Biochemist: The starting design is a 117-residue nanobody against the basic phospholipase A2 Ph-TX1.

Target sequence: DLWEFGKMILKETGKNPFPYYGAYGCYCGWGGRGKPKDKTDDRCCFVHDCCRYKKLTGCPKTNDRYSYSWKDLTIVCGEDDPCKELCECDKAAAVCFRENLGTYNKKYRYHLRSLCKKADKPC

Starting nanobody: QLQLVESGGGLVQAGGSLRLSCTASGSTVAMGWFRQGPGKEREFVASIDTRDGKTYYVDSVKGRFTISRDNAKNTLYLQMNSLKSEDTAVYYCAAHGRFSSSLRLHWGKGTRVTVSS

Predicted structure:
């Protein structure tokens, strides 16, 4: 669930996800509208939103915890976990946040949703 | 919808203490406080993870502020001691909802803290 995702982000980036990614741009922390602001917003958060939007076979919405481990500083999602696909979405986003820290811009950190003009960006 | 209701703001003398409260209407995975002082951008103050209780603070408040949570009441607290004029701000409660599809921060409306010299 989101607790596991938050811990992944913290370990991958060294940044507390609570302030850094909870309201970033138009897609990090939002159910998505408008034009993504940068690579973190577009490649990480929009893609993550789309990934999690997929119906996840066997992963109950009321108990979406999953197991994962760290092998050589790499996230390894539990092979037999019914929520493995959710874990892979979260893993991909956490890695993406780390890879795009170089263009992360704090001006988008608490971006106002009103600045995200309504538009359908389909997955 | 996850709703957050803050209370406890007010006017306090420098060196004094104040305790803020925030009640959440639903399950959370993390809760915290932000503040926005006059003419400044909103800044992170402190957060607490709901499952393991781990806390995080901005350096400027370490040793003076304590974040805590009453799990049974779903209520977040911020104990603010040794208050300084630079702590004057609107304090916002924020949370990650347990059942949200993303790390969306849900925000309270804020409570005003004024520290007089």
């Amino acid at each position: 669930d989101l607790w596991e995702f938050g811990k992944m982000i913290l370990k991958e980036t060294g940044k507390n996800p609570f302030p850094y990614y909870g309201a970033y741009g138009c897609y990090c922390g939002w159910g998505g509208r408008g034009k993504p602001k940068d690579k973190t917003d577009d490649r990480c958060c929009f893609v993550h939103d789309c990934c999690r939007y997929k119906k996840l076979t066997g992963c109950p919405k009321t108990n979406d915890r999953y197991s994962y481990s760290w092998k050589d500083l790499t996230i390894v999602c539990g092979e037999d976990d019914p929520c493995k696909e959710l874990c892979e979405c979260d893993k991909a986003a956490a890695v993406c946040f780390r890879e795009n820290l170089g263009t992360y811009n704090k001006k988008y950190r608490y971006h106002l949703r009103s600045l995200c003009k309504k538009a359908d960006k389909p997955c | 919808q996850l709703q957050l209701v803050e209370s406890g703001g007010g006017l306090v003398q420098a060196g004094g203490s104040l305790r803020l409260s925030c009640t959440a209407s639903g399950s959370t995975v993390a809760m915290g406080w932000f503040r926005q002082g006059p003419g400044k951008e909103r800044e992170f103050v402190a957060s607490i993870d709901t499952r393991d209780g781990k806390t995080y603070y901005v350096d400027s408040v370490k040793g003076r502020f304590t974040i805590s949570r009453d799990n049974a009441k779903n209520t977040l607290y911020l104990q603010m001691n040794s208050l300084k004029s630079e702590d004057t701000a609107v304090y916002y409660c924020a949370a990650h909802g347990r059942f949200s599809s993303s790390l969306r921060l849900h925000w309270g409306k804020g409570t005003r803290v004024t520290v007089s010299s």

Numbering runs sequentially along each chain, with no antibody scheme. How does the binder sit?

Structural biologist: The structures and binding outcomes here are all computed estimates; none has been measured. The binder gathers around F18, a target loop residue touched by binder A30, F34, F44, S47, A94, H96 and L105. Along the target's first helix, binder V29 meets L2 and W3, while binder L103 meets F5 and I9. Salt bridges link binder D49 and D52 to target K7, and binder R51 and R98 to target D1.

Biochemist: If a mutant with A30T, G32D and R98Y were built, would it beat this parent?

Structural biologist: Probably not; it is predicted to fall far short. In the parent, binder A30 rests against target F18, binder G32 grazes that ring, and binder R98 pairs with target D1. The mutant has no reliable placement, so its contacts are unknown. An aspartate beside the ring could be costly, but the three mutations cannot be separated.

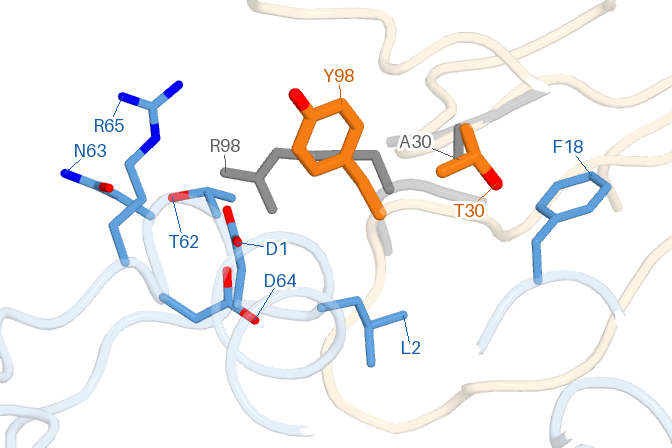
R98Y and A30T are overlaid on the parent's pose near target D1, F18 and R65, with old side chains gray, new ones orange and target residues blue. Throughout, dashed lines are the polar contacts of just the one model drawn; the text counts only contacts that most of the models share.

Biochemist: If we introduce L105D, should we expect an improvement?

Structural biologist: No, expect a steep decline. Binder L105 lies against target F18 and G22 and makes a backbone hydrogen bond to G22. With aspartate, no convincing complex emerges. The likely problem is a short, charged side chain in a place that suits a hydrophobic one.

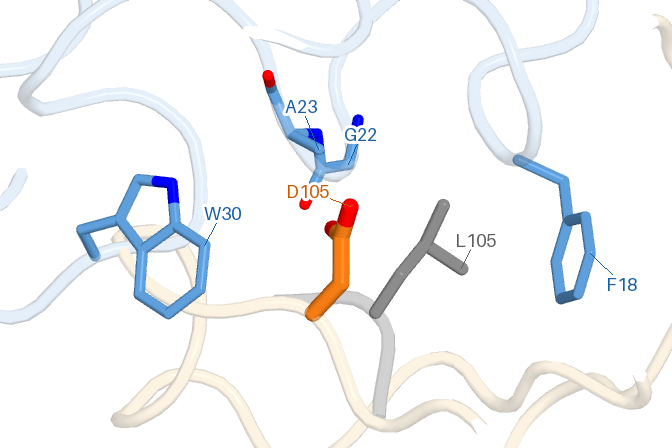
L105D is overlaid on the parent's pose beside target F18, G22, A23 and W30.

Biochemist: Is H96Q tolerated without loss of affinity?

Structural biologist: Yes, and predicted affinity even improves. Histidine and glutamine both contact target F18, so the contacts do not explain the gain. Perhaps the flexible amide fits more easily than the rigid imidazole. The H96Q mutant becomes the parent.

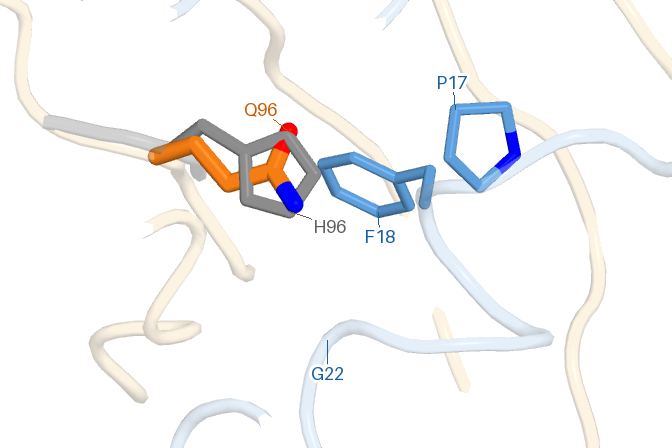
H96Q is shown with target P17, F18 and G22.

Biochemist: Does G32W damage binding?

Structural biologist: It does; predicted binding suffers badly. Binder G32 only brushes target F18, and the tryptophan mutant cannot be placed with confidence. Glycine has no side chain, so its slight contact need not mean there is room for an indole.

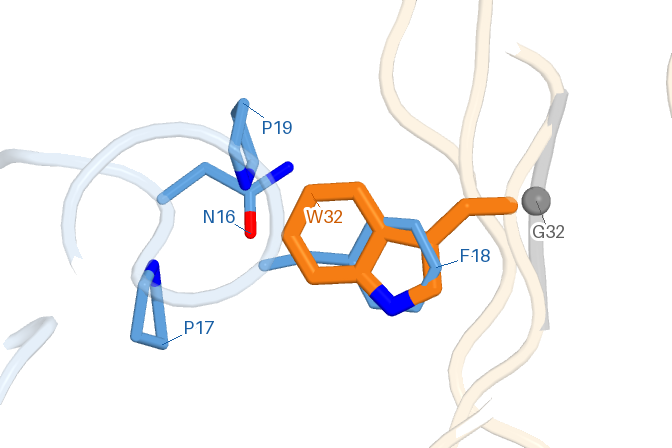
G32W is overlaid on the parent's pose by the target loop from N16 to P19.

Biochemist: Would V29L, Y56M and R104K together beat the parent?

Structural biologist: Probably not; the mutant is expected to fall short. Binder L29 touches target L2 as well as W3, where this parent's valine touches only W3. Binder M56 retains target N16, and binder K104 retains target G29 and W30 while shedding the arginine's closeness to positively charged target R113. Target W3 gains a hydrogen bond from binder D49 but loses contact with binder D52. Nothing here clearly accounts for the decline.

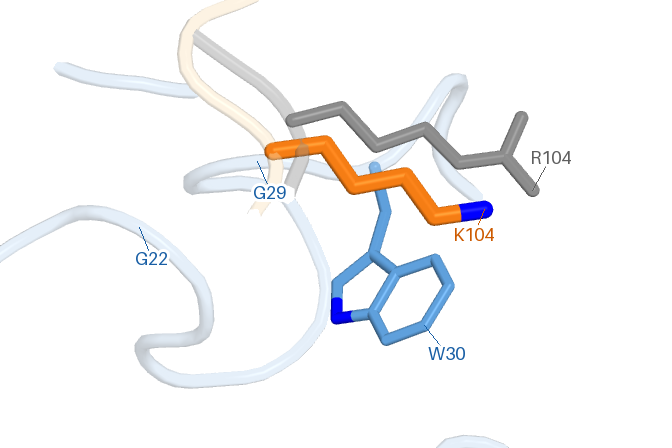
R104K is shown with target G22, G29 and W30.

Biochemist: Should we expect F99Y, S101E and R104T to improve the binder?

Structural biologist: No, expect a decline. Binder residue 99 stays against target T62. Binder S101 skims target R52, and the glutamate makes only glancing contact with target L2, R52 and K61. Binder T104 keeps the arginine's contacts with target G29 and W30 and adds hydrogen bonding to the G29 backbone. That looks favorable, so the cause is unclear, but added hydrogen bonds evidently do not guarantee a better design.

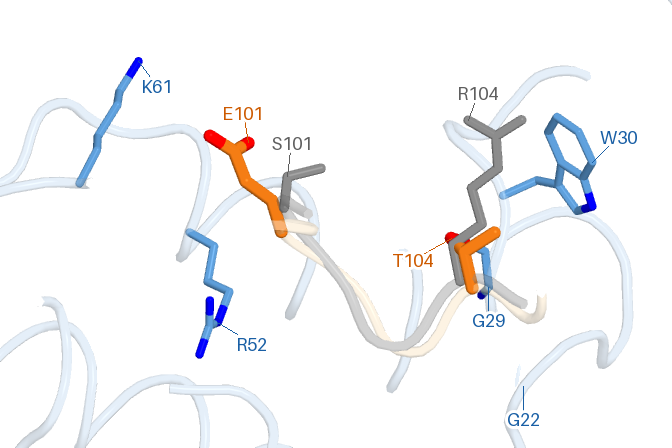
R104T and S101E appear with target G29, W30, R52 and K61.

Biochemist: Is A30D tolerated without loss of affinity?

Structural biologist: No, much of the predicted affinity is lost. The aspartate sits against target F18 just as the alanine does. A carboxylate there probably gives up surrounding water, and a phenyl ring offers little in return.

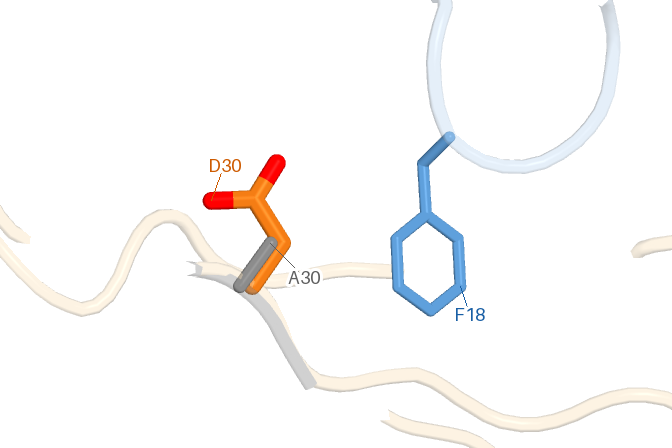
A30D is shown beside target F18.

Biochemist: Assess whether A94I damages binding.

Structural biologist: It does, severely, in the prediction. Both residues touch target F18, but contacts shift elsewhere. Binder L103 reaches target F97, while binder R51 loses its salt bridge to target D1 and binder D52 leaves target W3. The bulkier, branched side chain may push the nanobody into a poorer fit.

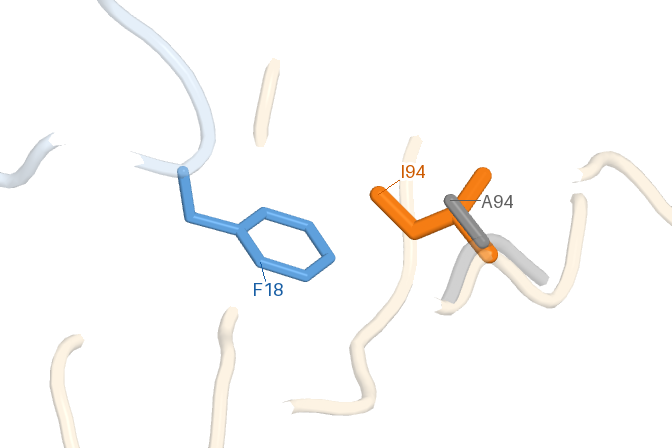
A94I is shown next to target F18.

Biochemist: Assuming R98N were built, would it outdo the parent?

Structural biologist: Probably not; they are predicted to be about even. In this parent, binder R98 lies near the like charge of target R65. Asparagine removes that pairing but makes only faint contact with target D1. The arginine seems to contribute little overall here. The parent still carries H96Q alone.

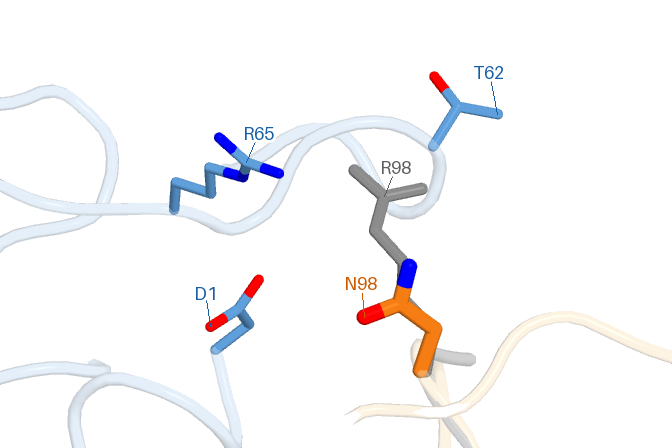
R98N appears with target D1, T62 and R65.

Biochemist: If we introduce G32F, should the binder improve?

Structural biologist: No, expect a large decline. Where glycine lightly touches target F18, phenylalanine leaves no trustworthy pose. Pairing aromatic rings can be favorable, but this result and G32W both suggest that binder position 32 lacks the space.

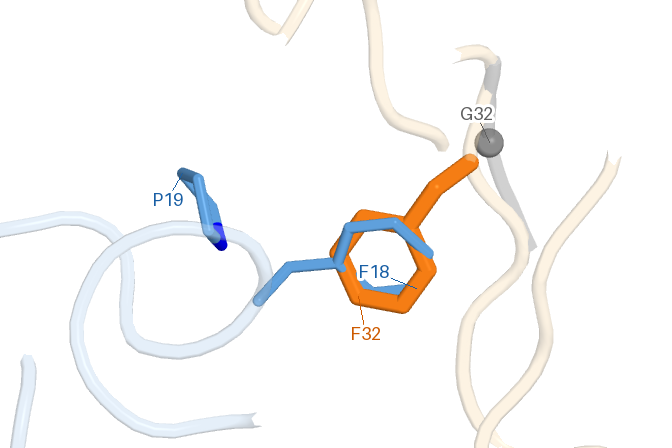
G32F is overlaid on the parent's pose near target F18 and P19.

Biochemist: Can the binder take A30Y without losing affinity?

Structural biologist: No, predicted affinity drops, though less than with A30D. Tyrosine keeps the alanine's contact with target F18 and extends to target G6. Binder D49 also gains packing and a hydrogen bond with target W3, and binder L103 meets target F97. These additions do not explain a loss, although the large ring may crowd the site.

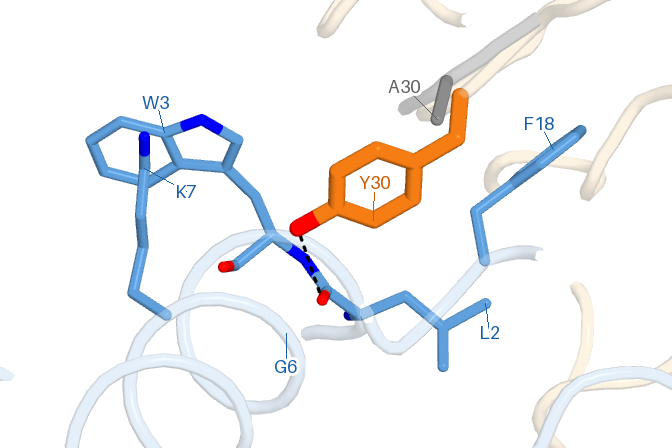
A30Y is shown among target W3, G6, K7 and F18.

Biochemist: Does combining G32W, R51V and R98Y damage binding?

Structural biologist: It does; modelled binding is far worse, with no dependable pose. In the parent, binder R51 forms a salt bridge with target D1 and leans on target W3, and both binder arginines lie near target R65. G32W is very damaging alone and could be enough to explain this, so we learn little about the other two mutations.

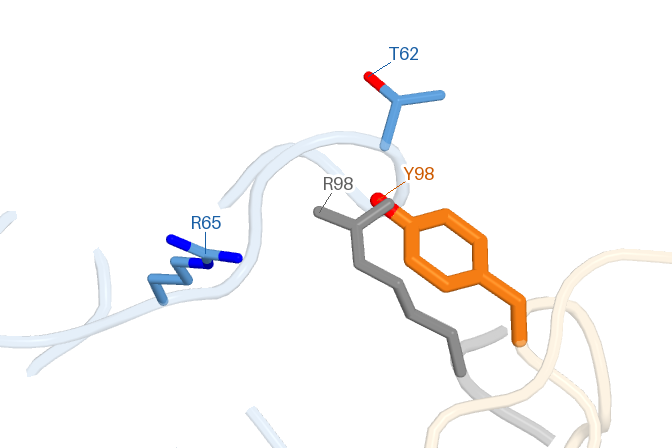
R98Y is overlaid on the parent's pose beside target T62 and R65.

Biochemist: Would a mutant with D49W, K54R and G97A beat the parent?

Structural biologist: Most likely, yes; it is predicted to bind better. In this parent, binder D49 merely grazes target W3, whereas tryptophan lies along G6, K7 and L10 of the target's first helix. Binder K54 has no consistent contact, and the arginine comes near the like charge of target K7. Binder residue 97 skims target L2 either way, and binder R51 loses its salt bridge to target D1. The indole's packing is the most plausible source of the gain, though this mutant does not isolate it. All three mutations join H96Q in the new parent.

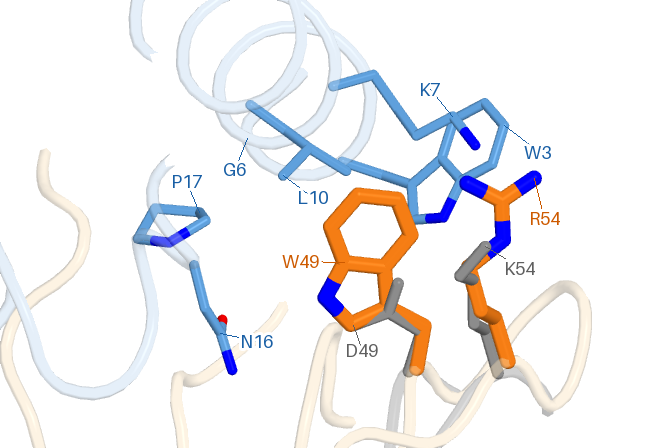
D49W and K54R appear with target W3, G6, K7, L10, N16 and P17.

Biochemist: Should we expect L105F to improve on that?

Structural biologist: No, expect a sharp decline. Phenylalanine keeps the leucine's contacts with target F18 and G22, adding target A23 and a backbone hydrogen bond to target G29. Binder W107 also meets target W30. However, binder W49 loses target L10, binder F99 loses target T62, and binder S102 loses its hydrogen bond to target G29. The ring may gain local contact at the expense of the wider fit.

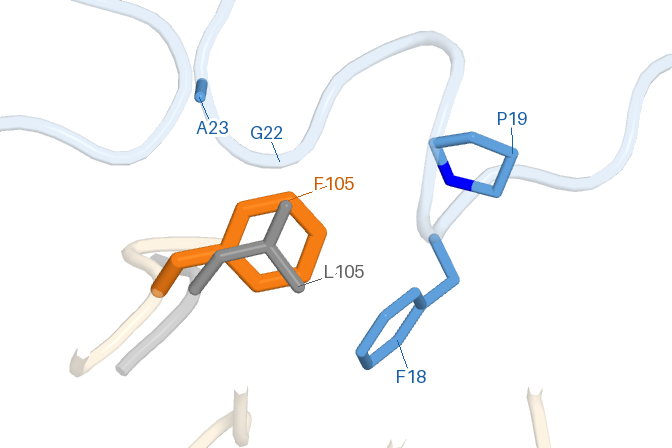
L105F is shown with target F18, P19, G22 and A23.

Biochemist: Is V29F tolerated without loss of affinity?

Structural biologist: Yes, and affinity is expected to rise. Valine touches target L2 and W3; phenylalanine keeps both and reaches target G6 and P17. Binder W49 gains a hydrogen bond to target N16, and binder R98 a backbone hydrogen bond to target L2, although binder A94 loses contact with target F18. The ring appears to fill space between the target's first helix and the following loop. V29F is carried into the parent.

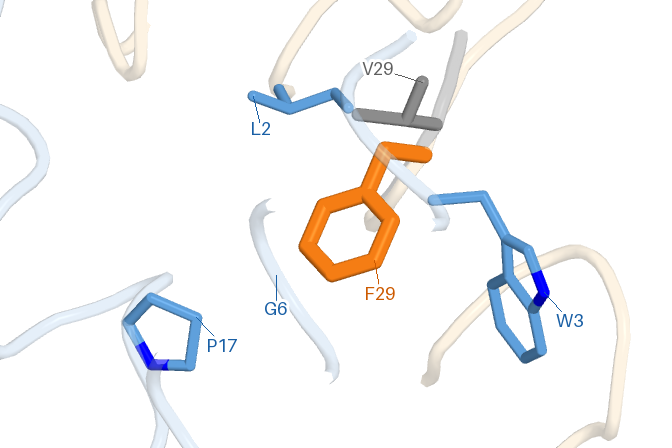
V29F is shown with target L2, W3, G6 and P17.

Biochemist: Assess whether A30S, W49F and F99Y together damage binding.

Structural biologist: They don't; predicted binding is about unchanged. Binder S30 touches target F18 as alanine does. Binder W49 spans target W3, G6, K7, L10 and P17 and hydrogen-bonds to N16, while phenylalanine keeps only L10. Binder Y99 settles against target T62, which F99 only brushes in this parent. Elsewhere, binder D52 forms a salt bridge with target K7, binder A94 regains target F18, and binder Q96 hydrogen-bonds to the backbone of target P17. Gains may offset losses, and the parent is retained.

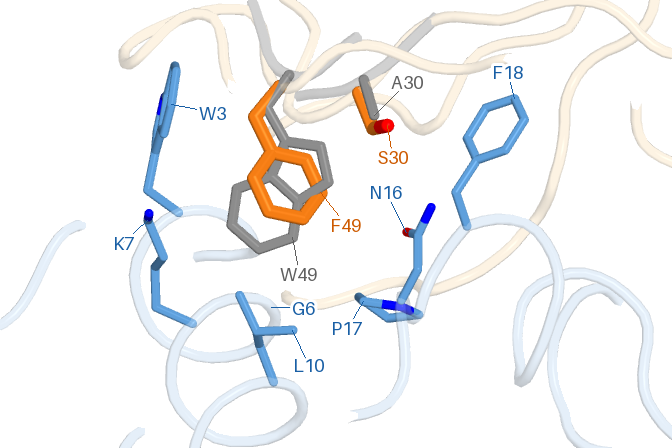
W49F and A30S appear with target W3, K7, L10, N16 and F18.

Biochemist: If W49S were built, would it beat the parent?

Structural biologist: Probably not; it is predicted to fall far behind. Serine gives up the tryptophan's broad packing and its hydrogen bond to target N16, leaving a faint touch on target W3. Binder F29 also loses target G6 and P17, and binder R98 loses a salt bridge to target D1. This suggests that a large ring at binder position 49 both covers the helix and steadies neighboring contacts.

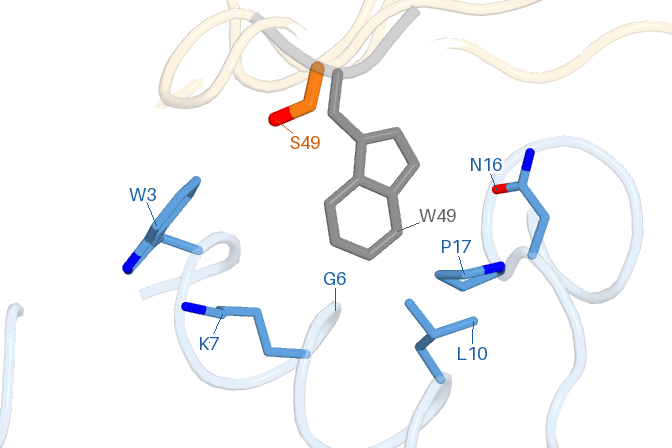
W49S is shown with target W3, G6, K7, L10, N16 and P17.

Biochemist: Which design comes out best overall?

Structural biologist: The one carrying V29F, D49W, K54R, H96Q and G97A. It is predicted to bind far better than the starting design, and its interface is modelled with confidence.

Final sequence: QLQLVESGGGLVQAGGSLRLSCTASGSTFAMGWFRQGPGKEREFVASIWTRDGRTYYVDSVKGRFTISRDNAKNTLYLQMNSLKSEDTAVYYCAAQARFSSSLRLHWGKGTRVTVSS

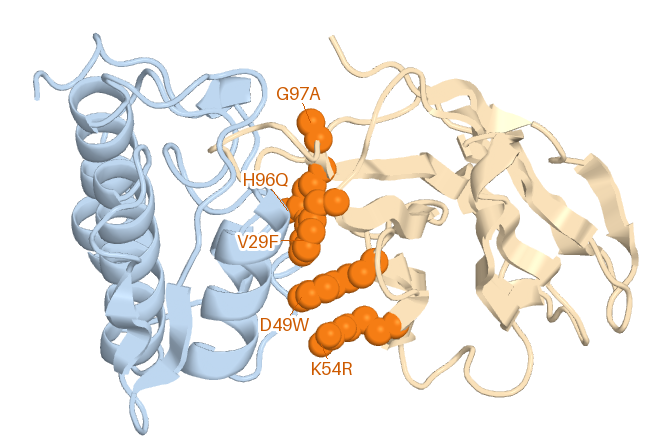
The whole final complex shows the target in pale blue and the binder in pale orange, with side chains that differ from the start as orange spheres.

Biochemist: What does this target want from a binder?

Structural biologist: The predictions favor aromatic bulk along the target's first helix and a close, uncharged fit around target F18. At the helix, that means phenylalanine at binder position 29 and tryptophan at 49, with binder L103 against target L2, F5 and I9. Phenylalanine at 49 holds up alongside other mutations, while serine does not.

Around target F18, they favor keeping binder A30, G32 and A94 small, alongside the rings of binder F34 and F44, with glutamine over histidine at 96. Binder position 105 suits leucine, since both aspartate and phenylalanine fare far worse. Binder R54 and A97 have no separately established benefit, and the charge at binder position 98 looks dispensable in the one mutant that isolates it.

The changes to avoid are acidic side chains beside target F18 and large ones at binder positions 30, 32 and 94. New contacts alone are a poor guide, because the predictions appear to reward a larger side chain only where the interface has room for it.